Substitutions in a minibinder against a CIA30 family protein

The target is a CIA30 family protein from Pseudomonadota, possibly a single domain of it: MCTQALRYIDDRSHSSLYSSNGNSWRAVSDTVMGGVSRAELHATLVAGKPCLCLSGSVSLENNGGFIQASLDLDEHGLLDATGFSGIQIEVCGNNESYNVHLRTGDTQVVWQSYRYSFTADTNWKTLRIPFADFMPHRIQLGLNTSQLRRIGIVAIGRKMEADICFSRIAVYR

The starting minibinder is: MKEKKYSLKELKRLYELLQKIMKYYDEKRKQGVKKFSDDEYKNALTDEEVKEVRELLGDDTNYSPNSVMYDLIGLAEYFQSQ

This is the structural model for those sequences.
């Protein structure tokens, strides 16, 4: 059995919204609910690092208040991250607060998730987020790392300008 | 995703109730209110609406501004995926 320090979810080997895992990143906003937040997600280079940038404006008007970049974590099912300690993400942004949201095989209703909040520094940083640090939302089960379904990078909860870029994403040991 | 557990009608009703709560919070924030008690959301709804939202989400749920917004993200992801 091969033990790896990292298993990449997206190694940014494609210069597109396509992740190396075979799925495509999607921008999600509150417009599907009548909100007026606007989200753009595009592939680019920032300080020489291939990345995706989520940009736009978050507005609370019309009962909105978020934008999100979302990726399914396995092409046909659930990502089994058993034996890994957490999510590693290379990020830079505009010194605003953002969330990482995880969905699993146990998040059976649309409003259940596990969440972690962070500030996106203006310089590139590598964040290591232990699975244990994710906080459950409307679910009593602990985070089951054998059944990871989806990751979201989220700007939420207040009027703000979103500008966050993220590069390689992996599970780490 | 288990959208089959809830009908489209139930999801739209939940969305409507959560929007009433968020609209109430937004109005209070514009008035300068910065902190909300655990029961504050009840002021946004009738007694029957409180019963409805609790039946849909579960009796022991947090309805703070952040928690309600997390619910709305889940609904948005679902609607966008349809």
């Amino acid at each position: 059995m091969c033990t790896q320090a990292l298993r990449y979810i997206d190694d940014r080997s494609h210069s597109s919204l396509y992740s190396s895992n075979g799925n495509s990143w999607r921008a999600v906003s509150d417009t599907v609910m009548g909100g007026v937040s606007r989200a753009e997600l595009h592939a680019t280079l920032v300080a020489g690092k291939p990345c995706l940038c989520l940009s736009g404006s978050v507005s609370l008007e019309n009962n909105g208040g978020f934008i999100q970049a979302s990726l399914d974590l396995d092409e046909h099912g659930l990502l089994d991250a058993t034996g890994f300690s957490g999510i590693q993400i290379e990020v830079c942004g505009n010194n605003e607060s953002y969330n990482v949201h995880l969905r699993t095989g146990d998040t059976q209703v649309v409003w259940q998730s596990y969440r972690y909040s962070f500030t996106a520094d203006t310089n590139w940083k590598t964040l290591r987020i232990p699975f244990a640090d994710f906080m459950p939302h409307r679910i009593q089960l602990g985070l089951n790392t054998s059944q990871l379904r989806r990751i979201g990078i989220v700007a939420i909860g207040r009027k703000m300008e979103a500008d966050i870029c993220f590069s390689r994403i992996a599970v780490y040991r | 995703m288990k959208e089959k557990k809830y009908s489209l009608k139930e999801l739209k009703r939940l969305y409507e109730l959560l929007q009433k709560i968020m609209k109430y919070y937004d109005e209070k924030r514009k008035q300068g209110v910065k902190k909300f008690s655990d029961d504050e959301y009840k002021n946004a709804l009738t007694d029957e609406e409180v019963k409805e939202v609790r039946e849909l989400l579960g009796d022991d749920t947090n309805y703070s501004p952040n928690s309600v917004m997390y619910d709305l993200i889940g609904l948005a992801e679902y609607f966008q995926s349809q």

All structures and changes in binding described here are computed predictions, and none has been checked by experiment.

Round 1 tries G74F in helix 4 of the binder, which is predicted to impair binding. The glycine only grazes target V110 and W111, and with phenylalanine there the model cannot place the binder with confidence. A large ring may not fit where glycine lets the helix lie close. The starting sequence remains the working design.

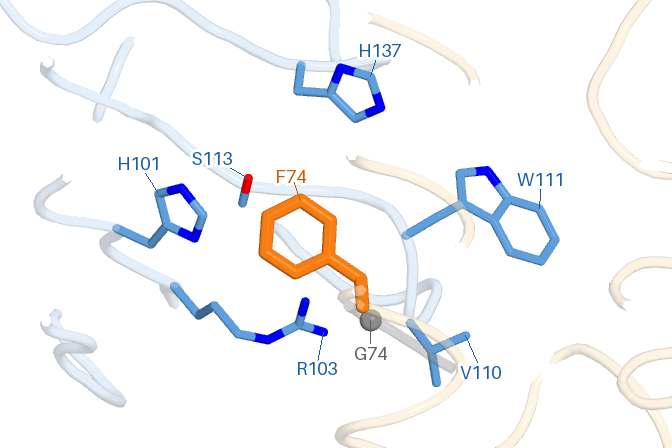
G74F, with the old residue in gray, the new side chain in orange, and target residues including V110, W111 and H137 in blue. The close-ups each come from a single predicted structure, whose polar contacts are dashed; a bond that most other predictions lack is treated as absent in the text.

Round 2 makes S81E, near the end of helix 4, and is predicted to improve binding. Serine hardly reaches target R26, whereas glutamate forms salt bridges with target R26 and R150. Its extra length and negative charge seem well suited to this basic patch. Binder E77 also gains a hydrogen bond to target S70. S81E joins the working design.

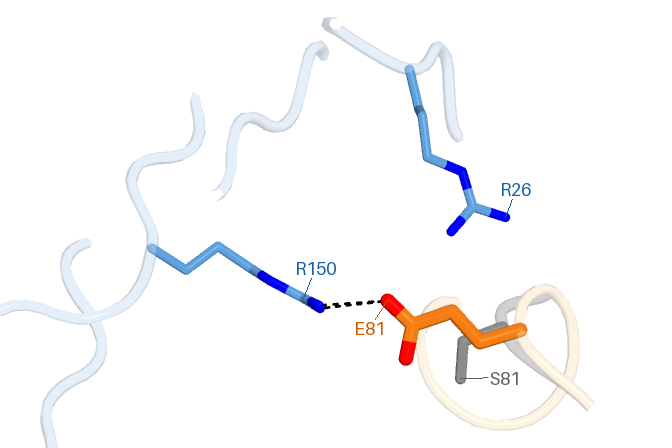
S81E beside target R26 and R150.

In round 3, E77N makes the design far less likely to bind, by the model. From helix 4, the glutamate rests against target V28, hydrogen bonds to target Q68 and S70, and pairs with target R150. Asparagine is shorter and neutral, so it probably cannot sustain this network, though the variant yields no reliable structure to inspect. E77 stays.

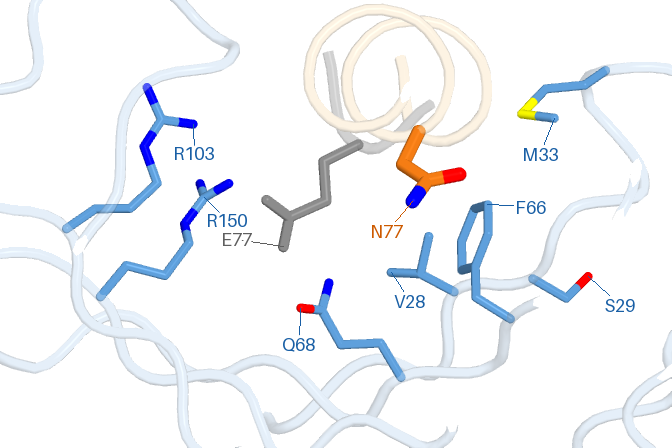
E77N laid onto the earlier design's pose, with target residues including V28, Q68, R103 and R150.

Round 4, Y70I, leaves predicted binding about the same. This helix 4 tyrosine hydrogen bonds to target N99 and R115 and lies against target H101, R115, H137 and I156. Isoleucine gives up the hydrogen bonds and the I156 contact but keeps the other packing, which suggests that those bonds add little overall. The working design is unchanged.

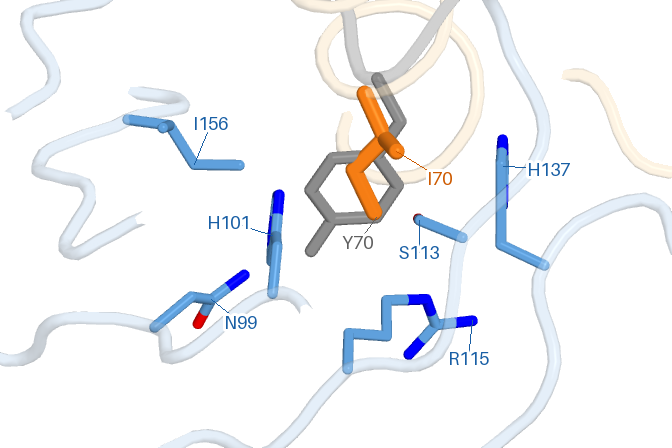
Y70I among target N99, H101, R115, H137 and I156.

Round 5 tests A76I, which is predicted to impair binding severely. The alanine, on helix 4, fits against target M33 and F66, while the variant has no dependable bound arrangement. A hydrophobic site does not always have room for more carbon, and the branched isoleucine may crowd this one. Alanine is retained.

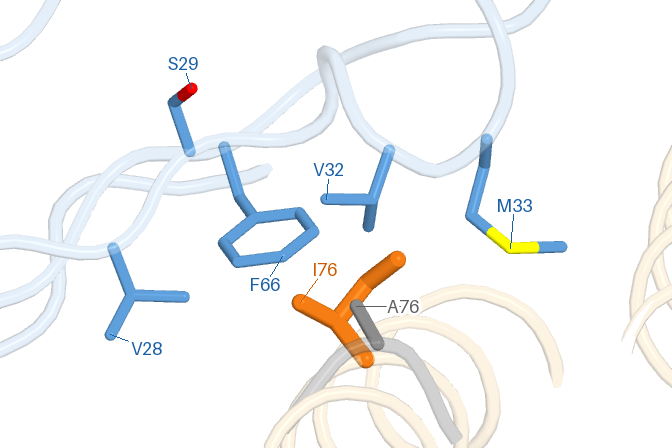
A76I with target residues including V32, M33 and F66.

With D26N in round 6, the design is more likely to bind, by the model. Aspartate on helix 1 sits against target L60, and asparagine only brushes target L60 and N63. Removing a charge beside a hydrophobic residue could help, but the contacts offer no clear explanation. D26N is carried forward.

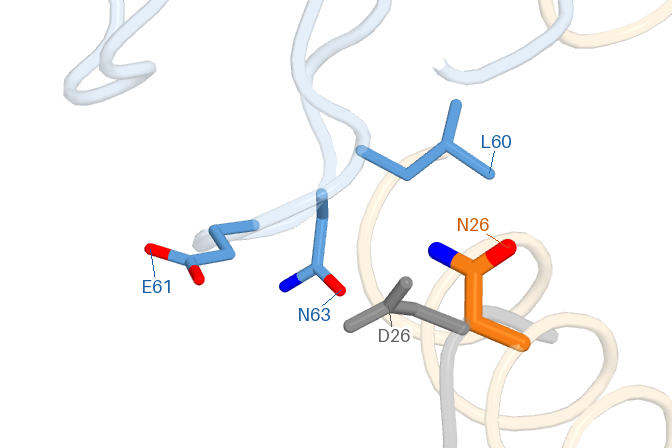
D26N near target L60, E61 and N63.

Round 7 brings Y70E, and it is predicted to impair binding. Glutamate still lies against target H101, R115 and H137 and even forms a salt bridge with R115, but binder L57 and D71 lose their packing against target R138. Since isoleucine was tolerated, losing the ring is an unlikely cause. More plausibly, partly burying a charge costs more than the salt bridge returns. The substitution is dropped.

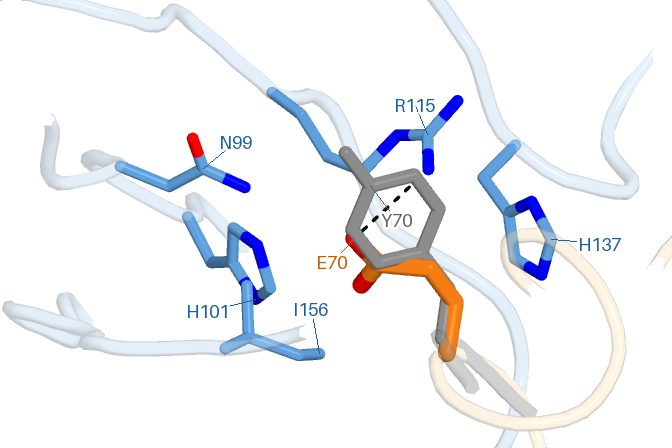
Y70E with target residues including H101, R115 and H137.

Round 8 combines K2R/D71F/I73M/A76I, and by the model the result is far less likely to bind. In the binder's opening loop, R2 makes no lasting contact. On helix 4, F71 stays against target W111 and R138 but loses the aspartate's hydrogen bond to target H137 and salt bridge with R138. Binder M73 adds target H101 to its neighbors, and I76 spreads from target F66 to D30, V32 and M33. A76I was already damaging alone, and the lost polar bonds may also matter, but the blame cannot be divided. None is kept.

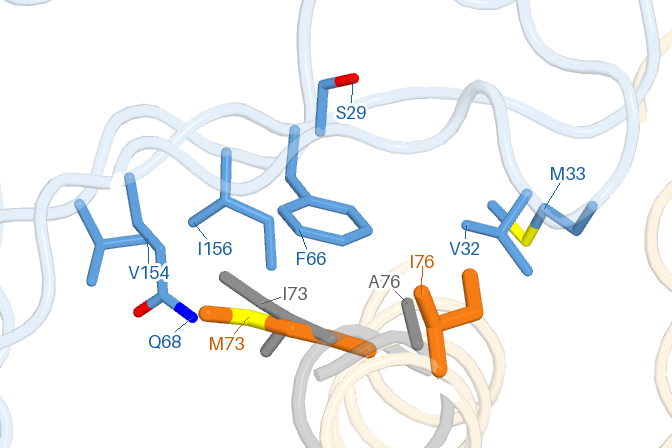
I73M and A76I with target residues including V32, M33, F66, Q68 and I156.

In round 9, L75Y is predicted to impair binding greatly. The helix 4 leucine nestles against target V110 and W111, and with tyrosine the model finds no convincing way to dock the binder. The longer, rigid side chain with its polar tip probably fits this nonpolar spot poorly. Leucine remains.

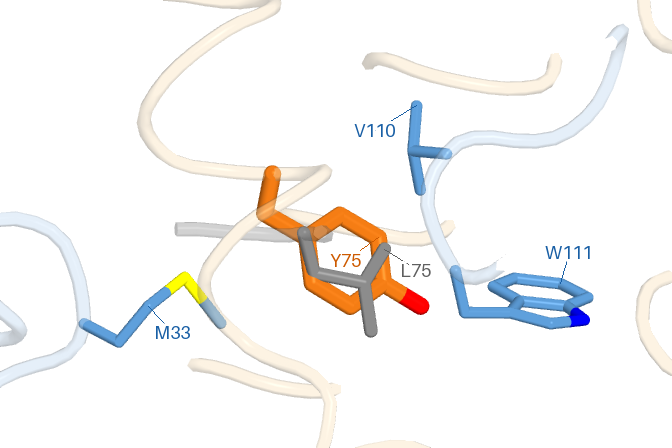
L75Y beside target M33, V110 and W111.

Round 10, K23S, makes little difference to predicted binding. The helix 1 lysine leans on target N63, which serine scarcely reaches, so this contact appears dispensable. The working design keeps lysine.

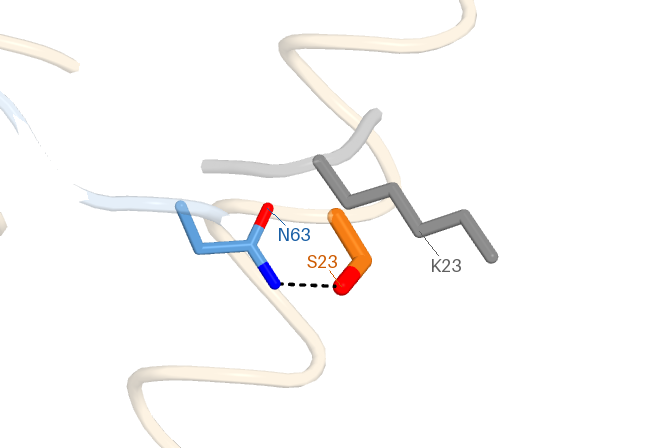
K23S next to target N63.

Y6L, in round 11, leaves the design much less likely to bind, by the model. Tyrosine in the binder's opening loop covers target V109 and W111, but leucine reaches only W111. Binder L11 and L75 also lose contact with that tryptophan, so the damage may come from disturbing the surrounding hydrophobic cluster. Y6 stays.

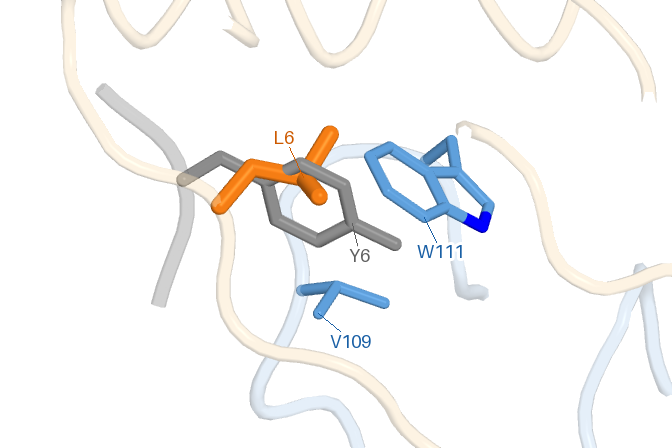
Y6L with target V109 and W111.

Round 12 tries E3S/Y6L/L57F/M69E, a set predicted to impair binding. In the opening loop, S3 gains a hydrogen bond to target Q112, and on helix 3, F57 keeps the leucine's contacts with target W111 and R138. The packing losses seen with Y6L recur. On helix 4, M69 lay across target G64, G65, F66 and I156, a largely nonpolar surface of which glutamate holds only I156. The setback is smaller than with Y6L alone, so something in the set may compensate, but no substitution can be singled out. All are discarded.

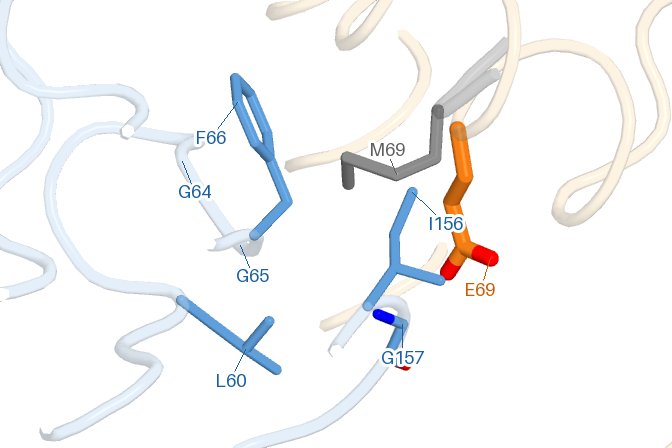
M69E with target residues including G64, G65, F66 and I156.

Round 13 makes D71W, which is predicted to impair binding sharply. The aspartate lies against target W111, hydrogen bonds to target H137 and pairs with target R138, whereas the tryptophan variant cannot be reliably positioned. As with phenylalanine in round 8, a bulky ring replaces a small acid that seems matched to this site in size and charge. D71 is retained.

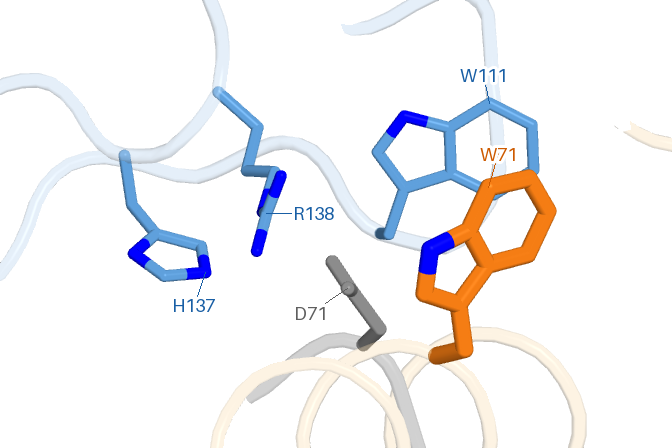
D71W among target W111, H137 and R138.

In round 14, L72M is predicted to improve binding. Both side chains merely skim target N63 and F66 from helix 4. Meanwhile binder Y15 loses its hydrogen bond to the backbone of target M33, and binder M69 loses contact with F66. These contacts do not account for the gain. L72M enters the working design.

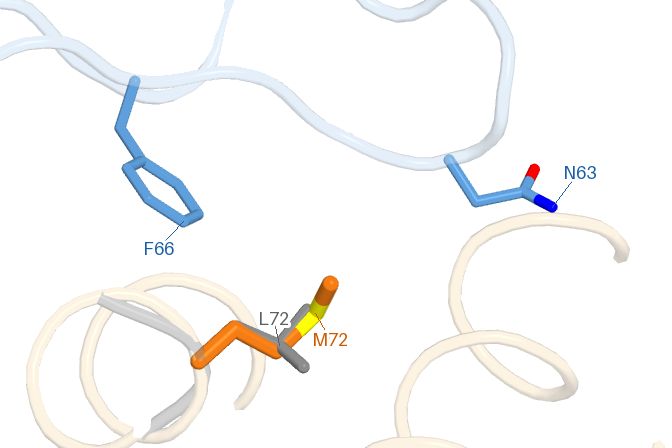
L72M near target N63 and F66.

Round 15 tests N62D in the binder loop before helix 4, and predicted binding is essentially unchanged. Either residue hydrogen bonds to target R138 through its own backbone, which may be why the side chain matters little, even with a positive charge nearby. The substitution is not adopted in this round.

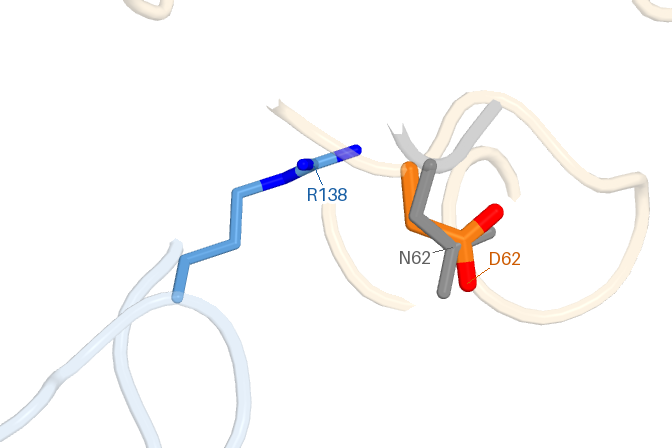
N62D beside target R138.

Round 16 combines L56M/N62D/Y70V/I73L, making the design more likely to bind, by the model. On helix 3, M56 settles against target W111, which leucine only grazed. Binder D62 keeps the backbone bond to target R138. Binder V70 holds target R115 and H137 but lets go of H101 and I156, while L73 keeps the isoleucine's contacts with target F66, Q68, V154 and I156. Elsewhere, binder M1 now meets target R149, and binder E3 rests on target V110 and hydrogen bonds to its backbone. Closer packing around target V110 and W111 is a plausible cause, but the credit belongs to the set, which is carried forward whole.

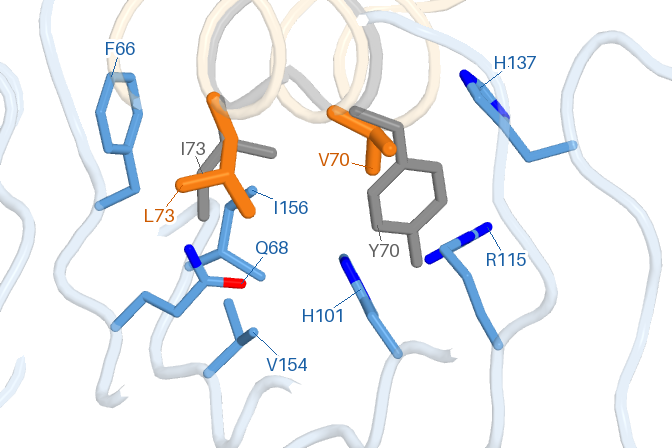
I73L and Y70V with target residues including F66, R115, H137, V154 and I156.

Round 17, Y6R, has no clear effect on predicted binding. Arginine gives up the tyrosine's packing against target V109 and W111 and finds no stable partner. Binder E3 and M56 lose their new contacts, while binder K12 gains one with target M33. The contacts do not explain why this is tolerated when Y6L was so costly, although the working design has changed in between. The result also cautions against crediting round 16 to E3 or M56. Tyrosine is kept.

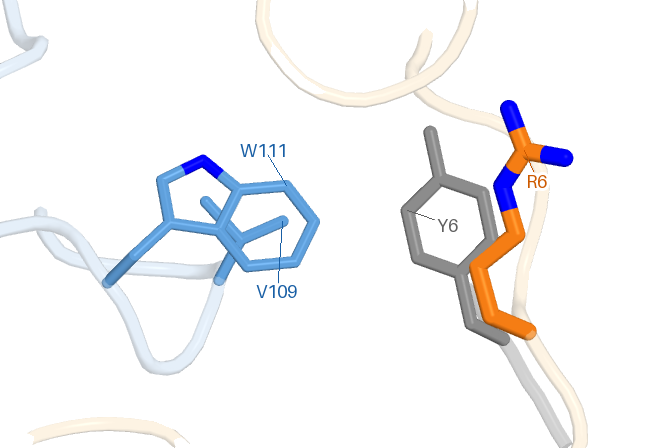
Y6R with target V109 and W111.

The best design is the one from round 16, carrying D26N/L56M/N62D/Y70V/L72M/I73L/S81E. By the model, it is far more likely to bind than the starting design, and its interface is predicted with confidence.

Its sequence is: MKEKKYSLKELKRLYELLQKIMKYYNEKRKQGVKKFSDDEYKNALTDEEVKEVREMLGDDTDYSPNSVMVDMLGLAEYFQEQ

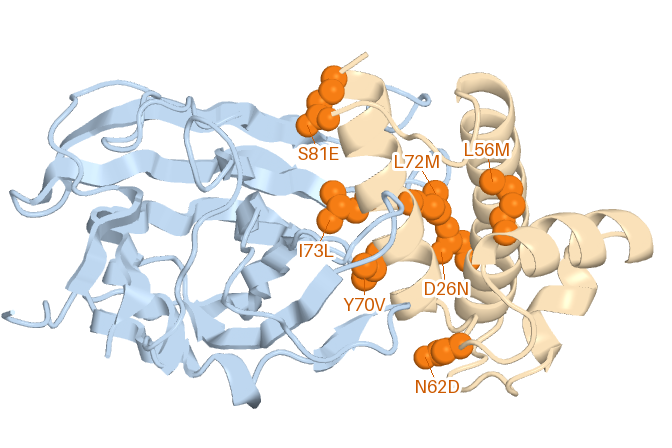
The whole final complex, with the target in pale blue, the binder in pale orange, and side chains that differ from the start as orange spheres.

The predictions favor an interface carried by binder helix 4, with acids facing the target's basic residues: D71 at target H137 and R138, E77 at target R103 and R150, and E81 at target R26 and R150. Among these acids they favor closely fitted nonpolar side chains, with binder M69 and L73 against target F66 and I156, L75 against target V110 and W111, and a small A76 against F66. Binder position 74 does better as glycine than as phenylalanine, and position 70 accepts tyrosine or a smaller hydrophobic residue. Binder Y6, L14, M56 and L57 surround target W111, while N26 and M72 are favored for reasons the contacts leave unclear.

The predictions argue against large rings at binder positions 71, 74 and 75, added bulk at 76, a shorter neutral residue at 77, and glutamate at 70 despite its salt bridge. They also disfavor leucine at position 6, although arginine is tolerated there in the best design.